# Changing a minibinder against an archaeal cyclophilin-like protein

The target was the cyclophilin TM1367-like domain-containing protein from a Thermoprotei archaeon.

Target sequence: MTADGSLELIVDGVSVKGVAIFNSMNNLIAYWPPCLVSTLPKRVVELAHVLVKPGDYLIVRLSGSEDSKYGGGTKFALLKARGRVLLLILGAGAPAEKLLQRLHRIITGPLPERSME

Starting minibinder sequence: SEEEEIIKSGNWILIETIKVGAKKKINGEPPRNSLIIDKNSGETKEEIVDKQMKKIKETFKDDPDPKSEKQLELARQAYLNFLDQ

Here is the predicted structure of the unmutated complex.
């Protein structure tokens, strides 16, 4: 398990509740905050691996009993890049597409030294 | 709208794919394919997914980088598996 404190800069607990990175084998590479690991929506990540091409976005919103698990109004915003799926867990009102665009710029620029695959 | 009425029902899932790199824009925005699932519907998961696969084929028939038949079948299975959970 690789909780990655450098991801803390992205997670503010209001708009961005969590971030996780999965490799092409759907294995978790990095995440923040540490408590996130038990609530990751792996079925949504599987959709992204299949449904979207690199650079494109997947956004999933839930309601009813599934949404209550995440505090209501939760959105999952996903980007596929460099063989990885990057997941943002967002609160109500968070600007999903704008945040994904910003994340895409970060990923396609100079990469962090860790796990350059 | 029809989407607004389903959203008011309070029991739904919305799945959107957004083709950010597409050269063809629709009304000035990247093409998107949306599936809203009304969990109060009487439709089976197979009926829901079959309609979505048909919609995907129609929506993207002029796409210069279309999904292959293999990719479409993988997408079908992914939607079915998602709805099972």
């Amino acid at each position: 398990m690789t909780a990655d404190g450098s991801l803390e800069l992205i997670v503010d607990g209001v708009s961005v509740k969590g971030v996780a990175i999965f490799n092409s084998m759907n294995n978790l590479i990095a995440y923040w905050p540490p408590c996130l690991v038990s609530t990751l929506p792996k079925r949504v990540v599987e959709l992204a691996h299949v449904l979207v091409k690199p650079g494109d976005y997947l956004i999933v919103r839930l309601s009813g009993s599934e949404d209550s698990k995440y505090g209501g109004g939760t959105k999952f915003a996903l980007l596929k890049a460099r063989g990885r799926v990057l997941l943002l867990i967002l609160g109500a009102g968070a600007p999903a597409e704008k945040l994904l665009q910003r994340l895409h710029r970060i990923i396609t620029g100079p990469l962090p030294e860790r796990s350059m695959e | 709208s029809e989407e607004e009425e389903i959203i008011k029902s309070g029991n739904w899932i919305l799945i959107e794919t957004i083709k950010v790199g597409a050269k063809k824009k629709i009304n000035g925005e990247p093409p998107r394919n949306s599936l809203i699932i009304d969990k109060n519907s009487g439709e089976t998961k197979e009926e829901i997914v079959d309609k979505q696969m048909k919609k995907i084929k129609e929506t993207f028939k002029d796409d210069p980088d279309p999904k292959s038949e293999k990719q479409l079948e993988l997408a079908r299975q992914a939607y079915l598996n998602f709805l099972d959970q």

All structures, and all verdicts on whether a change helped, harmed or left binding alone, were computed rather than measured.

## Variant 1

The binder received alanine in place of Glu16, leucine in place of Thr17 and tyrosine in place of Asp65. Glu16 had paired backbones with target Ile59, Thr17 had rested on target Leu51 and Val52, and Asp65 had formed a salt bridge and a backbone hydrogen bond with target Lys53.

By the model, this variant was far less likely to bind than the starting design, which remained the incumbent. It could not be placed reliably on the target, so no contacts explained the result.

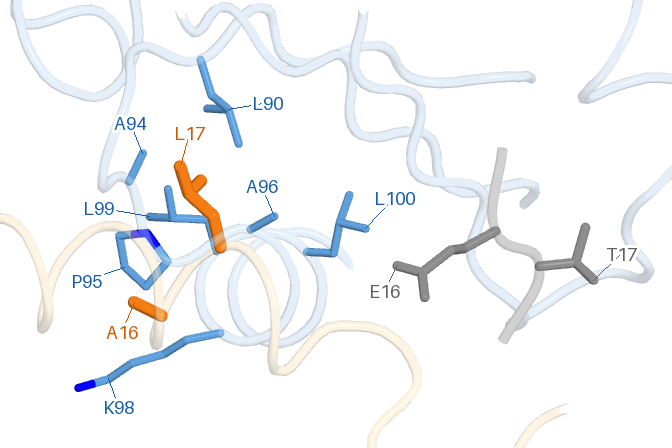
Leucine in place of Thr17 and alanine in place of Glu16, overlaid on the earlier pose near target Leu90, Pro95 and Leu99, with old side chains gray, new ones orange and target residues blue. These views use one predicted model apiece and draw its polar contacts as dashes; the description keeps to bonds found in a majority of the models.

## Variant 2

Next came serine in place of Gly10, isoleucine in place of Leu14 and glutamine in place of Ala75. Gly10 had hydrogen-bonded to target Ser63 and Gly64, Leu14 had lain against target Arg61, and Ala75 had grazed target Val50 and Leu51.

The model judged binding less likely. Gln75 reached target Leu51, but Ile14 kept only its backbone pairing with target Arg61, and Ser10 lacked the bond to target Ser63. A looser fit along the binder's first strand may have been responsible.

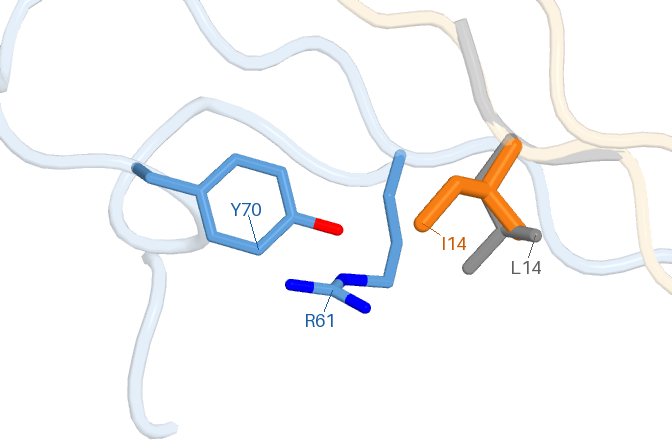
Isoleucine in place of Leu14, beside target Arg61 and Tyr70.

## Variant 3

This variant put leucine in place of Ile13, which had touched target Leu62, and proline in place of Glu16, the backbone partner of target Ile59.

Binding became far less likely in the model, and no dependable pose emerged. Proline has no backbone amide hydrogen to donate, so it plausibly broke the strand pairing, although its effect was not isolated.

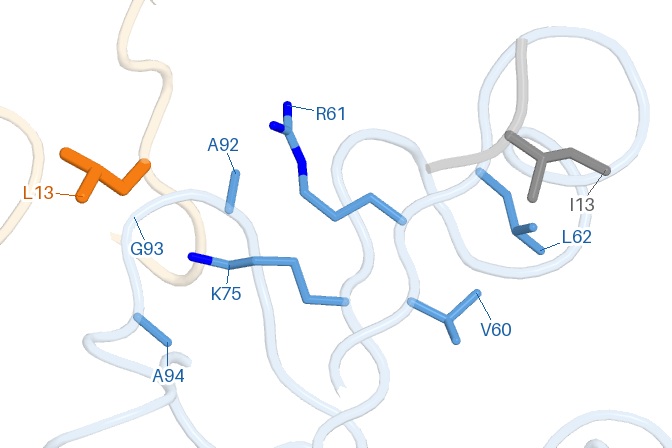
Leucine in place of Ile13, overlaid on the earlier pose near target Val60, Arg61 and Leu62.

## Variant 4

The changes were methionine in place of Leu14, tyrosine in place of Lys67 and valine in place of Leu74. Leu14 had leaned on target Arg61, loop residue Lys67 had hydrogen-bonded to the backbone of target Leu51, and Leu74 had brushed target Val50.

The model found the variant about as likely to bind, so the incumbent stayed. Met14 preserved the old contacts, Tyr67 kept the hydrogen bond while also touching target Lys53, and Val74 settled against target Val50. These additions apparently counted for little or were offset.

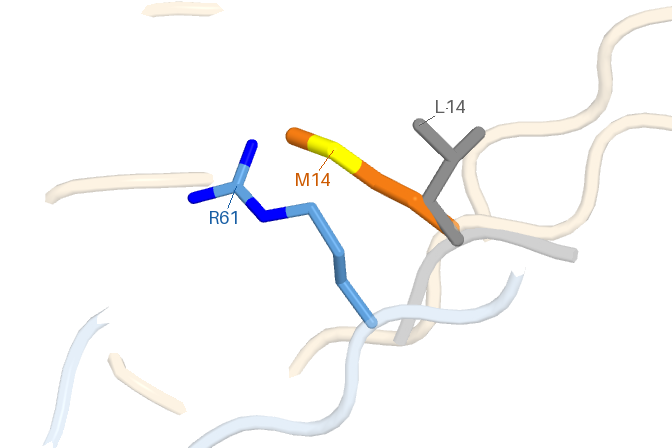
Methionine in place of Leu14, beside target Arg61.

## Variant 5

The binder took isoleucine in place of Thr17, proline in place of Val20 and tyrosine in place of Lys67. Thr17 had touched target Leu51 and Val52, Val20 had met target Asp56 and Tyr57, and Lys67 had bonded to target Leu51.

By the model, this combination was more likely to bind, and it became the incumbent. Ile17 lay against target Leu51, and Pro20 against target Gly55 and Tyr57. Binder Asp65, Pro66 and Tyr67 all gained contacts with target Lys53, while binder Lys19 formed a salt bridge with target Asp56. Since Tyr67 had brought no net gain in variant 4, a more hydrophobic strand or a stiffer loop probably contributed.

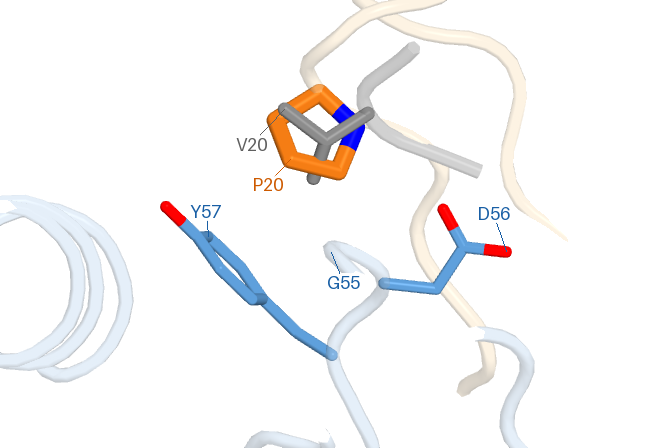
Proline in place of Val20, beside target Gly55, Asp56 and Tyr57.

## Variant 6

This variant carried alanine in place of Ile15, phenylalanine in place of Leu74 and serine in place of Tyr79. Ile15 had contacted target Leu47 and Val60. From the binder's third helix, Leu74 had skimmed target Val50, and Tyr79 had covered target Leu47 and Leu51.

The predicted likelihood of binding fell. Phe74 rested on target Val50, but Ala15 and Ser79 made only glancing contacts. The two small side chains probably left the hydrophobic patch around target Leu47 poorly covered.

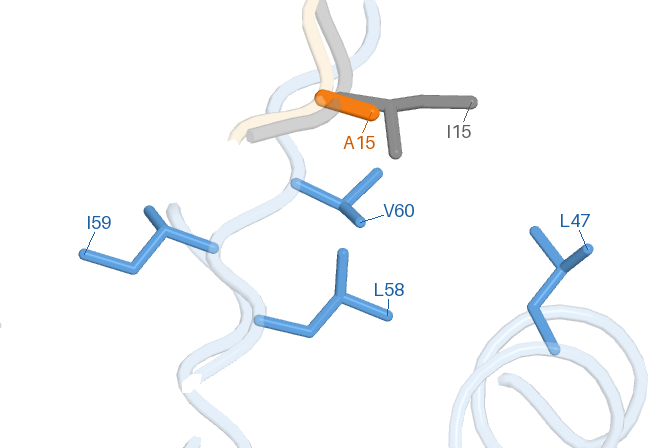
Alanine in place of Ile15, near target Leu47, Leu58, Ile59 and Val60.

## Variant 7

Here the binder had glutamine in place of Asn11, methionine in place of Tyr67 and lysine in place of Gln71. Asn11 and Gln71 had lightly touched target Ser63 and Lys53, respectively, and Tyr67 had engaged target Leu51 and Lys53.

The model rated it less likely to bind than the incumbent. Met67 hardly reached the target, and binder Asp65 and Pro66 each lost a contact with target Lys53. Lys71 bonded to target Val50 but approached target Lys80. Either the loosened loop or charge repulsion could have hurt.

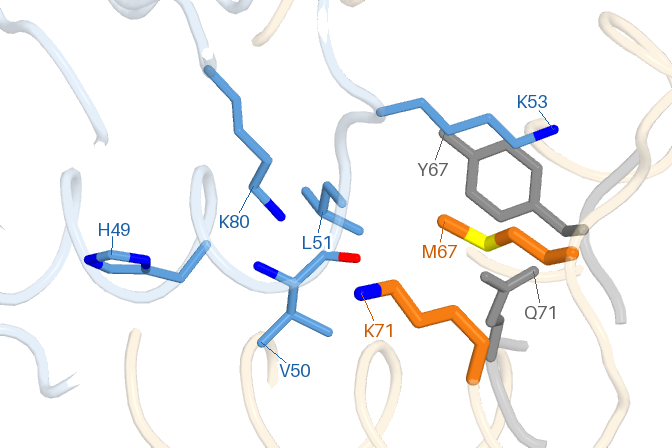
Methionine in place of Tyr67 and lysine in place of Gln71, near target Val50, Leu51, Lys53 and Lys80.

## Variant 8

The changes were lysine in place of Gly21, tyrosine in place of Lys25 and serine in place of Asp84. None of the old residues, two in loops and one in the third helix, had touched the target consistently.

Binding was computed to be more likely, and all three changes were carried forward. Lys21 grazed target Gly55 and His104, and binder Lys39 regained a salt bridge to target Glu66 that variant 5 had lost. These contacts did not clearly explain the gain.

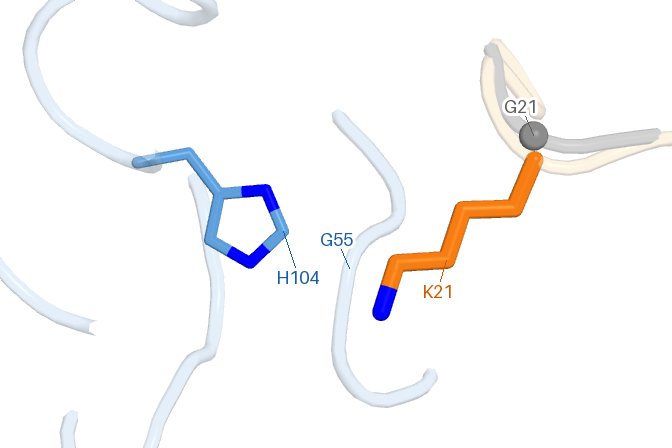
Lysine in place of Gly21, near target Gly55 and His104.

## Variant 9

Valine returned in place of Pro20, alongside leucine in place of Tyr67. Pro20 had rested on target Gly55 and Tyr57, while Tyr67 had bonded to target Leu51 and lain against target Lys53.

This pair left the binder less likely to bind, by the model. Val20 recovered its backbone bond to target Asp56 but did not reach target Gly55. Leu67 still touched target Lys53, without the bond to target Leu51. Losing either proline's rigidity or tyrosine's hydroxyl may have mattered.

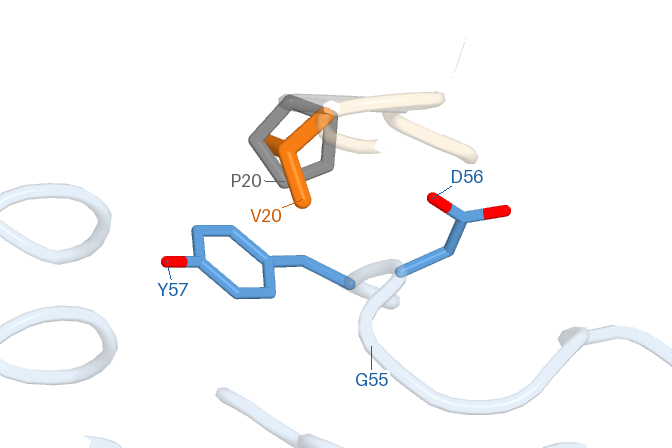
Valine in place of Pro20, beside target Gly55, Asp56 and Tyr57.

## Variant 10

The binder received leucine in place of Ile56, in its second helix, and aspartate in place of Pro64, in a loop. Neither old residue had made a lasting target contact.

The model considered this variant more likely to bind, making it the incumbent. The new residues also lacked stable target contacts, so the interface offered no explanation. An effect on the binder's own fold was one possibility.

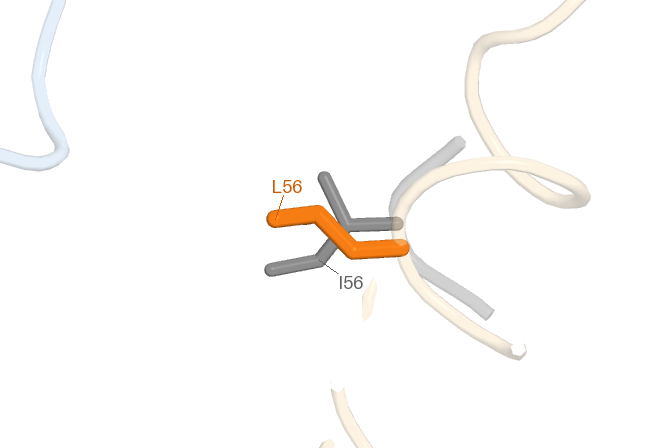
Leucine in place of Ile56, with no target residue near enough to draw.

## Variant 11

This variant combined tyrosine in place of Trp12, lysine in place of Ile13 and leucine in place of Tyr67. Trp12 had lain across target Arg61 and Ser63, Ile13 had touched target Leu62, and Tyr67 had engaged target Leu51 and Lys53.

Its modelled chance of binding dropped sharply. Tyr12 hydrogen-bonded to target Arg61 instead of resting on it, Lys13 added a salt bridge to target Glu66, and Leu67 only brushed the target. The new polar contacts apparently could not make up for the lost aromatic packing.

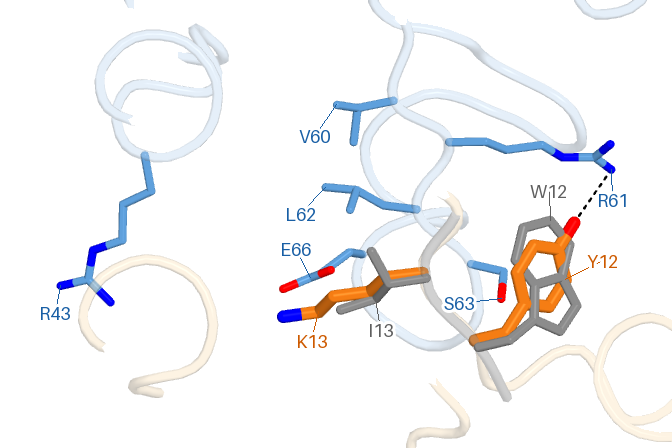
Tyrosine in place of Trp12 and lysine in place of Ile13, near target Arg61, Leu62, Ser63 and Glu66.

## Variant 12

Next were tyrosine in place of Pro66 and tryptophan in place of Phe82. Pro66 had bonded through its backbone to target Lys53. Phe82 had nestled against target Arg43, Val44 and Leu47, with a backbone hydrogen bond to that arginine.

The variant was far less likely to bind, according to the model. Trp82 lost the hydrogen bond, but the other contacts survived, and binder Tyr67 and Ala75 gained packing against target Leu51. The contacts did not account for so large a drop.

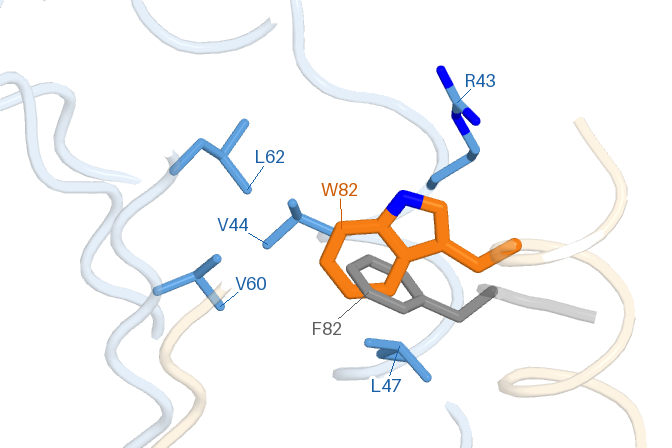
Tryptophan in place of Phe82, beside target Arg43, Val44 and Leu47.

## Variant 13

Tyrosine in place of Trp12 and lysine in place of Ile13 appeared again, now with Tyr67 retained. The old pair had covered target Arg61, Leu62 and Ser63.

The model made binding less likely than for the incumbent. Lys13 again bridged to target Glu66, but Tyr12 no longer lay on target Arg61, and binder Phe82 lost its bond to target Arg43 and its contact with target Val44. Poorer packing was a plausible cause. The steeper fall in variant 11, which differed only by Leu67, supported tyrosine at that position.

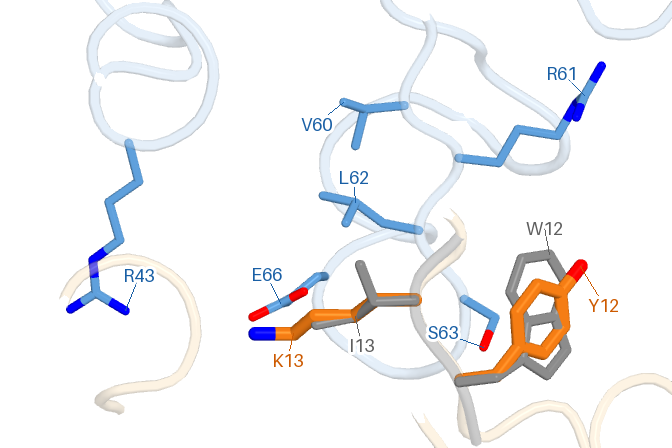
Tyrosine in place of Trp12 and lysine in place of Ile13, near target Arg43, Arg61, Leu62 and Glu66.

## Variant 14

The binder took phenylalanine in place of Ile18 and arginine in place of Asp65. Ile18 had fitted against target Tyr57, Ile59 and Glu97, and Asp65 had paired its charge with target Lys53.

Binding was predicted to be less likely. Phe18 kept the same partners, while Arg65 formed its salt bridge with target Asp56 instead and bonded to the backbone of target Pro54. A positive charge beside target Lys53, or the bulkier ring, may have been unfavorable.

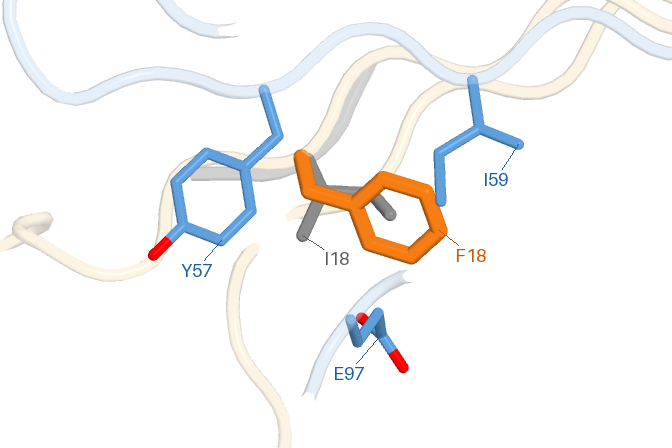
Phenylalanine in place of Ile18, beside target Tyr57, Ile59 and Glu97.

## Variant 15

The changes were tyrosine in place of Trp12, tryptophan in place of Ile18 and tyrosine in place of Ala75. Trp12 had covered target Arg61 and Ser63; Ile18 had touched target Tyr57, Ile59 and Glu97; and Ala75 had skimmed target Val50 and Leu51.

By the model, the result was much less likely to bind. Tyr75 pressed against target Val50 and Leu51, but Tyr12 traded packing on target Arg61 for a hydrogen bond, and Trp18 lost target Ile59 and Glu97. Binder Ile17, Arg32 and Pro66 also lost contacts, suggesting that the added bulk displaced its neighbors.

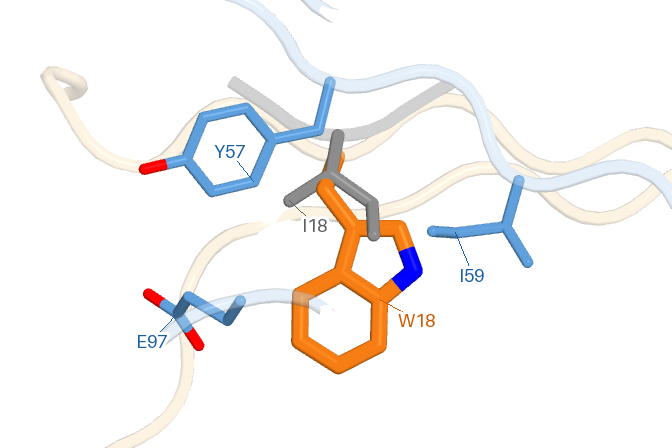
Tryptophan in place of Ile18, near target Tyr57, Ile59 and Glu97.

## Variant 16

This variant had glutamate in place of Arg32, tyrosine in place of Lys39 and phenylalanine in place of Tyr79. Arg32 and Lys39 had formed salt bridges with target Glu97 and Glu66, respectively, and Tyr79 had covered target Leu47 and Leu51.

The computed likelihood of binding fell steeply. Phe79 kept its partners, but both salt bridges vanished, and binder Ile15 and Ile17 lost target Leu47 and Leu51, respectively. The loss of complementary charges was the likeliest explanation, though no change was tested alone.

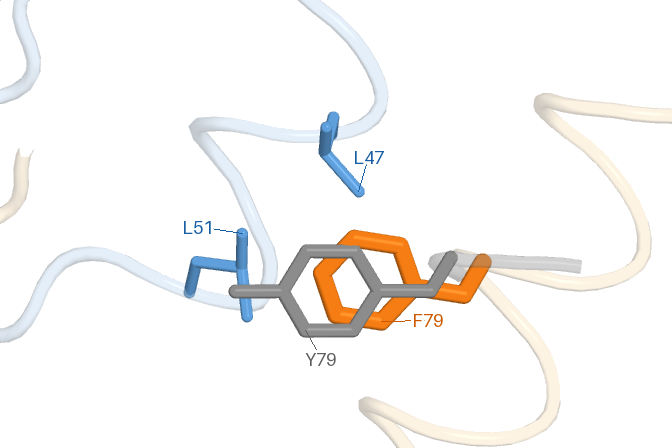
Phenylalanine in place of Tyr79, beside target Leu47 and Leu51.

## Variant 17

The binder received phenylalanine in place of Ile13 and leucine in place of Ile18. Ile13 had rested on target Leu62, and Ile18 on target Tyr57, Ile59 and Glu97.

The model found binding far less likely and gave no trustworthy pose from which to read contacts. Isoleucine's beta-branched side chain favors strands, so removing two may have destabilized this one.

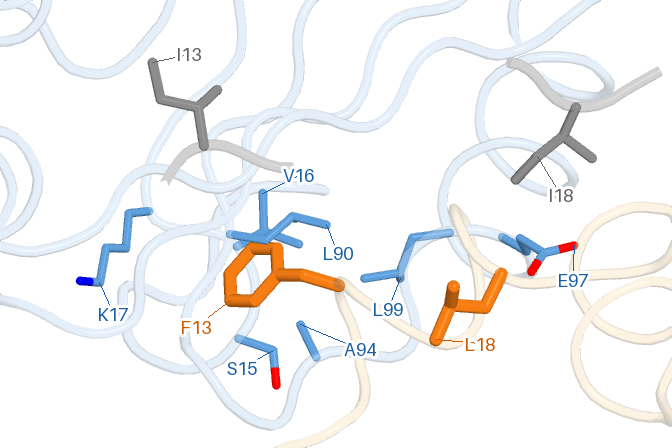
Leucine in place of Ile18 and phenylalanine in place of Ile13, overlaid on the earlier pose near target Leu90, Glu97 and Leu99.

## The final design and the target's preferences

The best design was variant 10, far more likely to bind than the start, by the model. It carried Ile17, Pro20 and Tyr67 from variant 5, Lys21, Tyr25 and Ser84 from variant 8, and its own Leu56 and Asp64.

Final sequence: SEEEEIIKSGNWILIEIIKPKAKKYINGEPPRNSLIIDKNSGETKEEIVDKQMKKLKETFKDDDDPYSEKQLELARQAYLNFLSQ

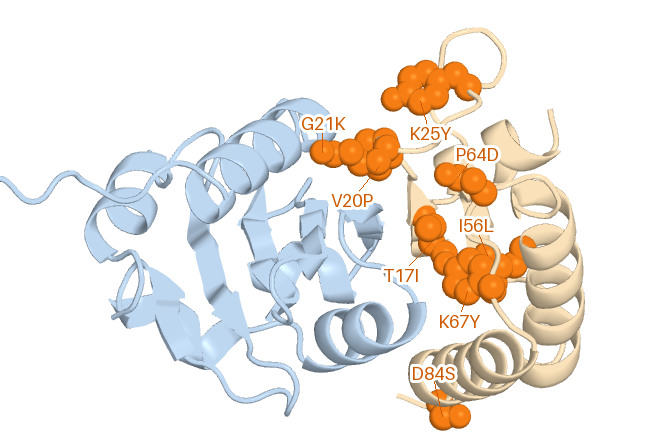
The final complex, with the target pale blue, the binder pale orange and side chains that differ from the start as orange spheres.

The predictions favored a binder strand, residues 12 to 18, pairing backbones with the target from Tyr57 to Ser63. Its preferred side chains were tryptophan at 12, against target Arg61, and isoleucines at 13, 15, 17 and 18, with proline at 20 in the following loop. Binder aromatics Tyr79 and Phe82 covered the hydrophobic helix face formed by target Val44, Leu47 and Leu51.

Around that core, the model preferred tyrosine at binder position 67, offering both a ring and a hydrogen bond. It also favored complementary charges: binder Asp65 for target Lys53, and binder Lys19, Arg32 and Lys39 for target Asp56, Glu97 and Glu66, respectively.

The predictions argued against proline within the binder strand, small residues at 15 and 79, larger rings at 18 and 82, lysine or phenylalanine at 13, and reversed charges at 32 and 65. Because changes came in groups, most of these preferences remained inferences from combinations.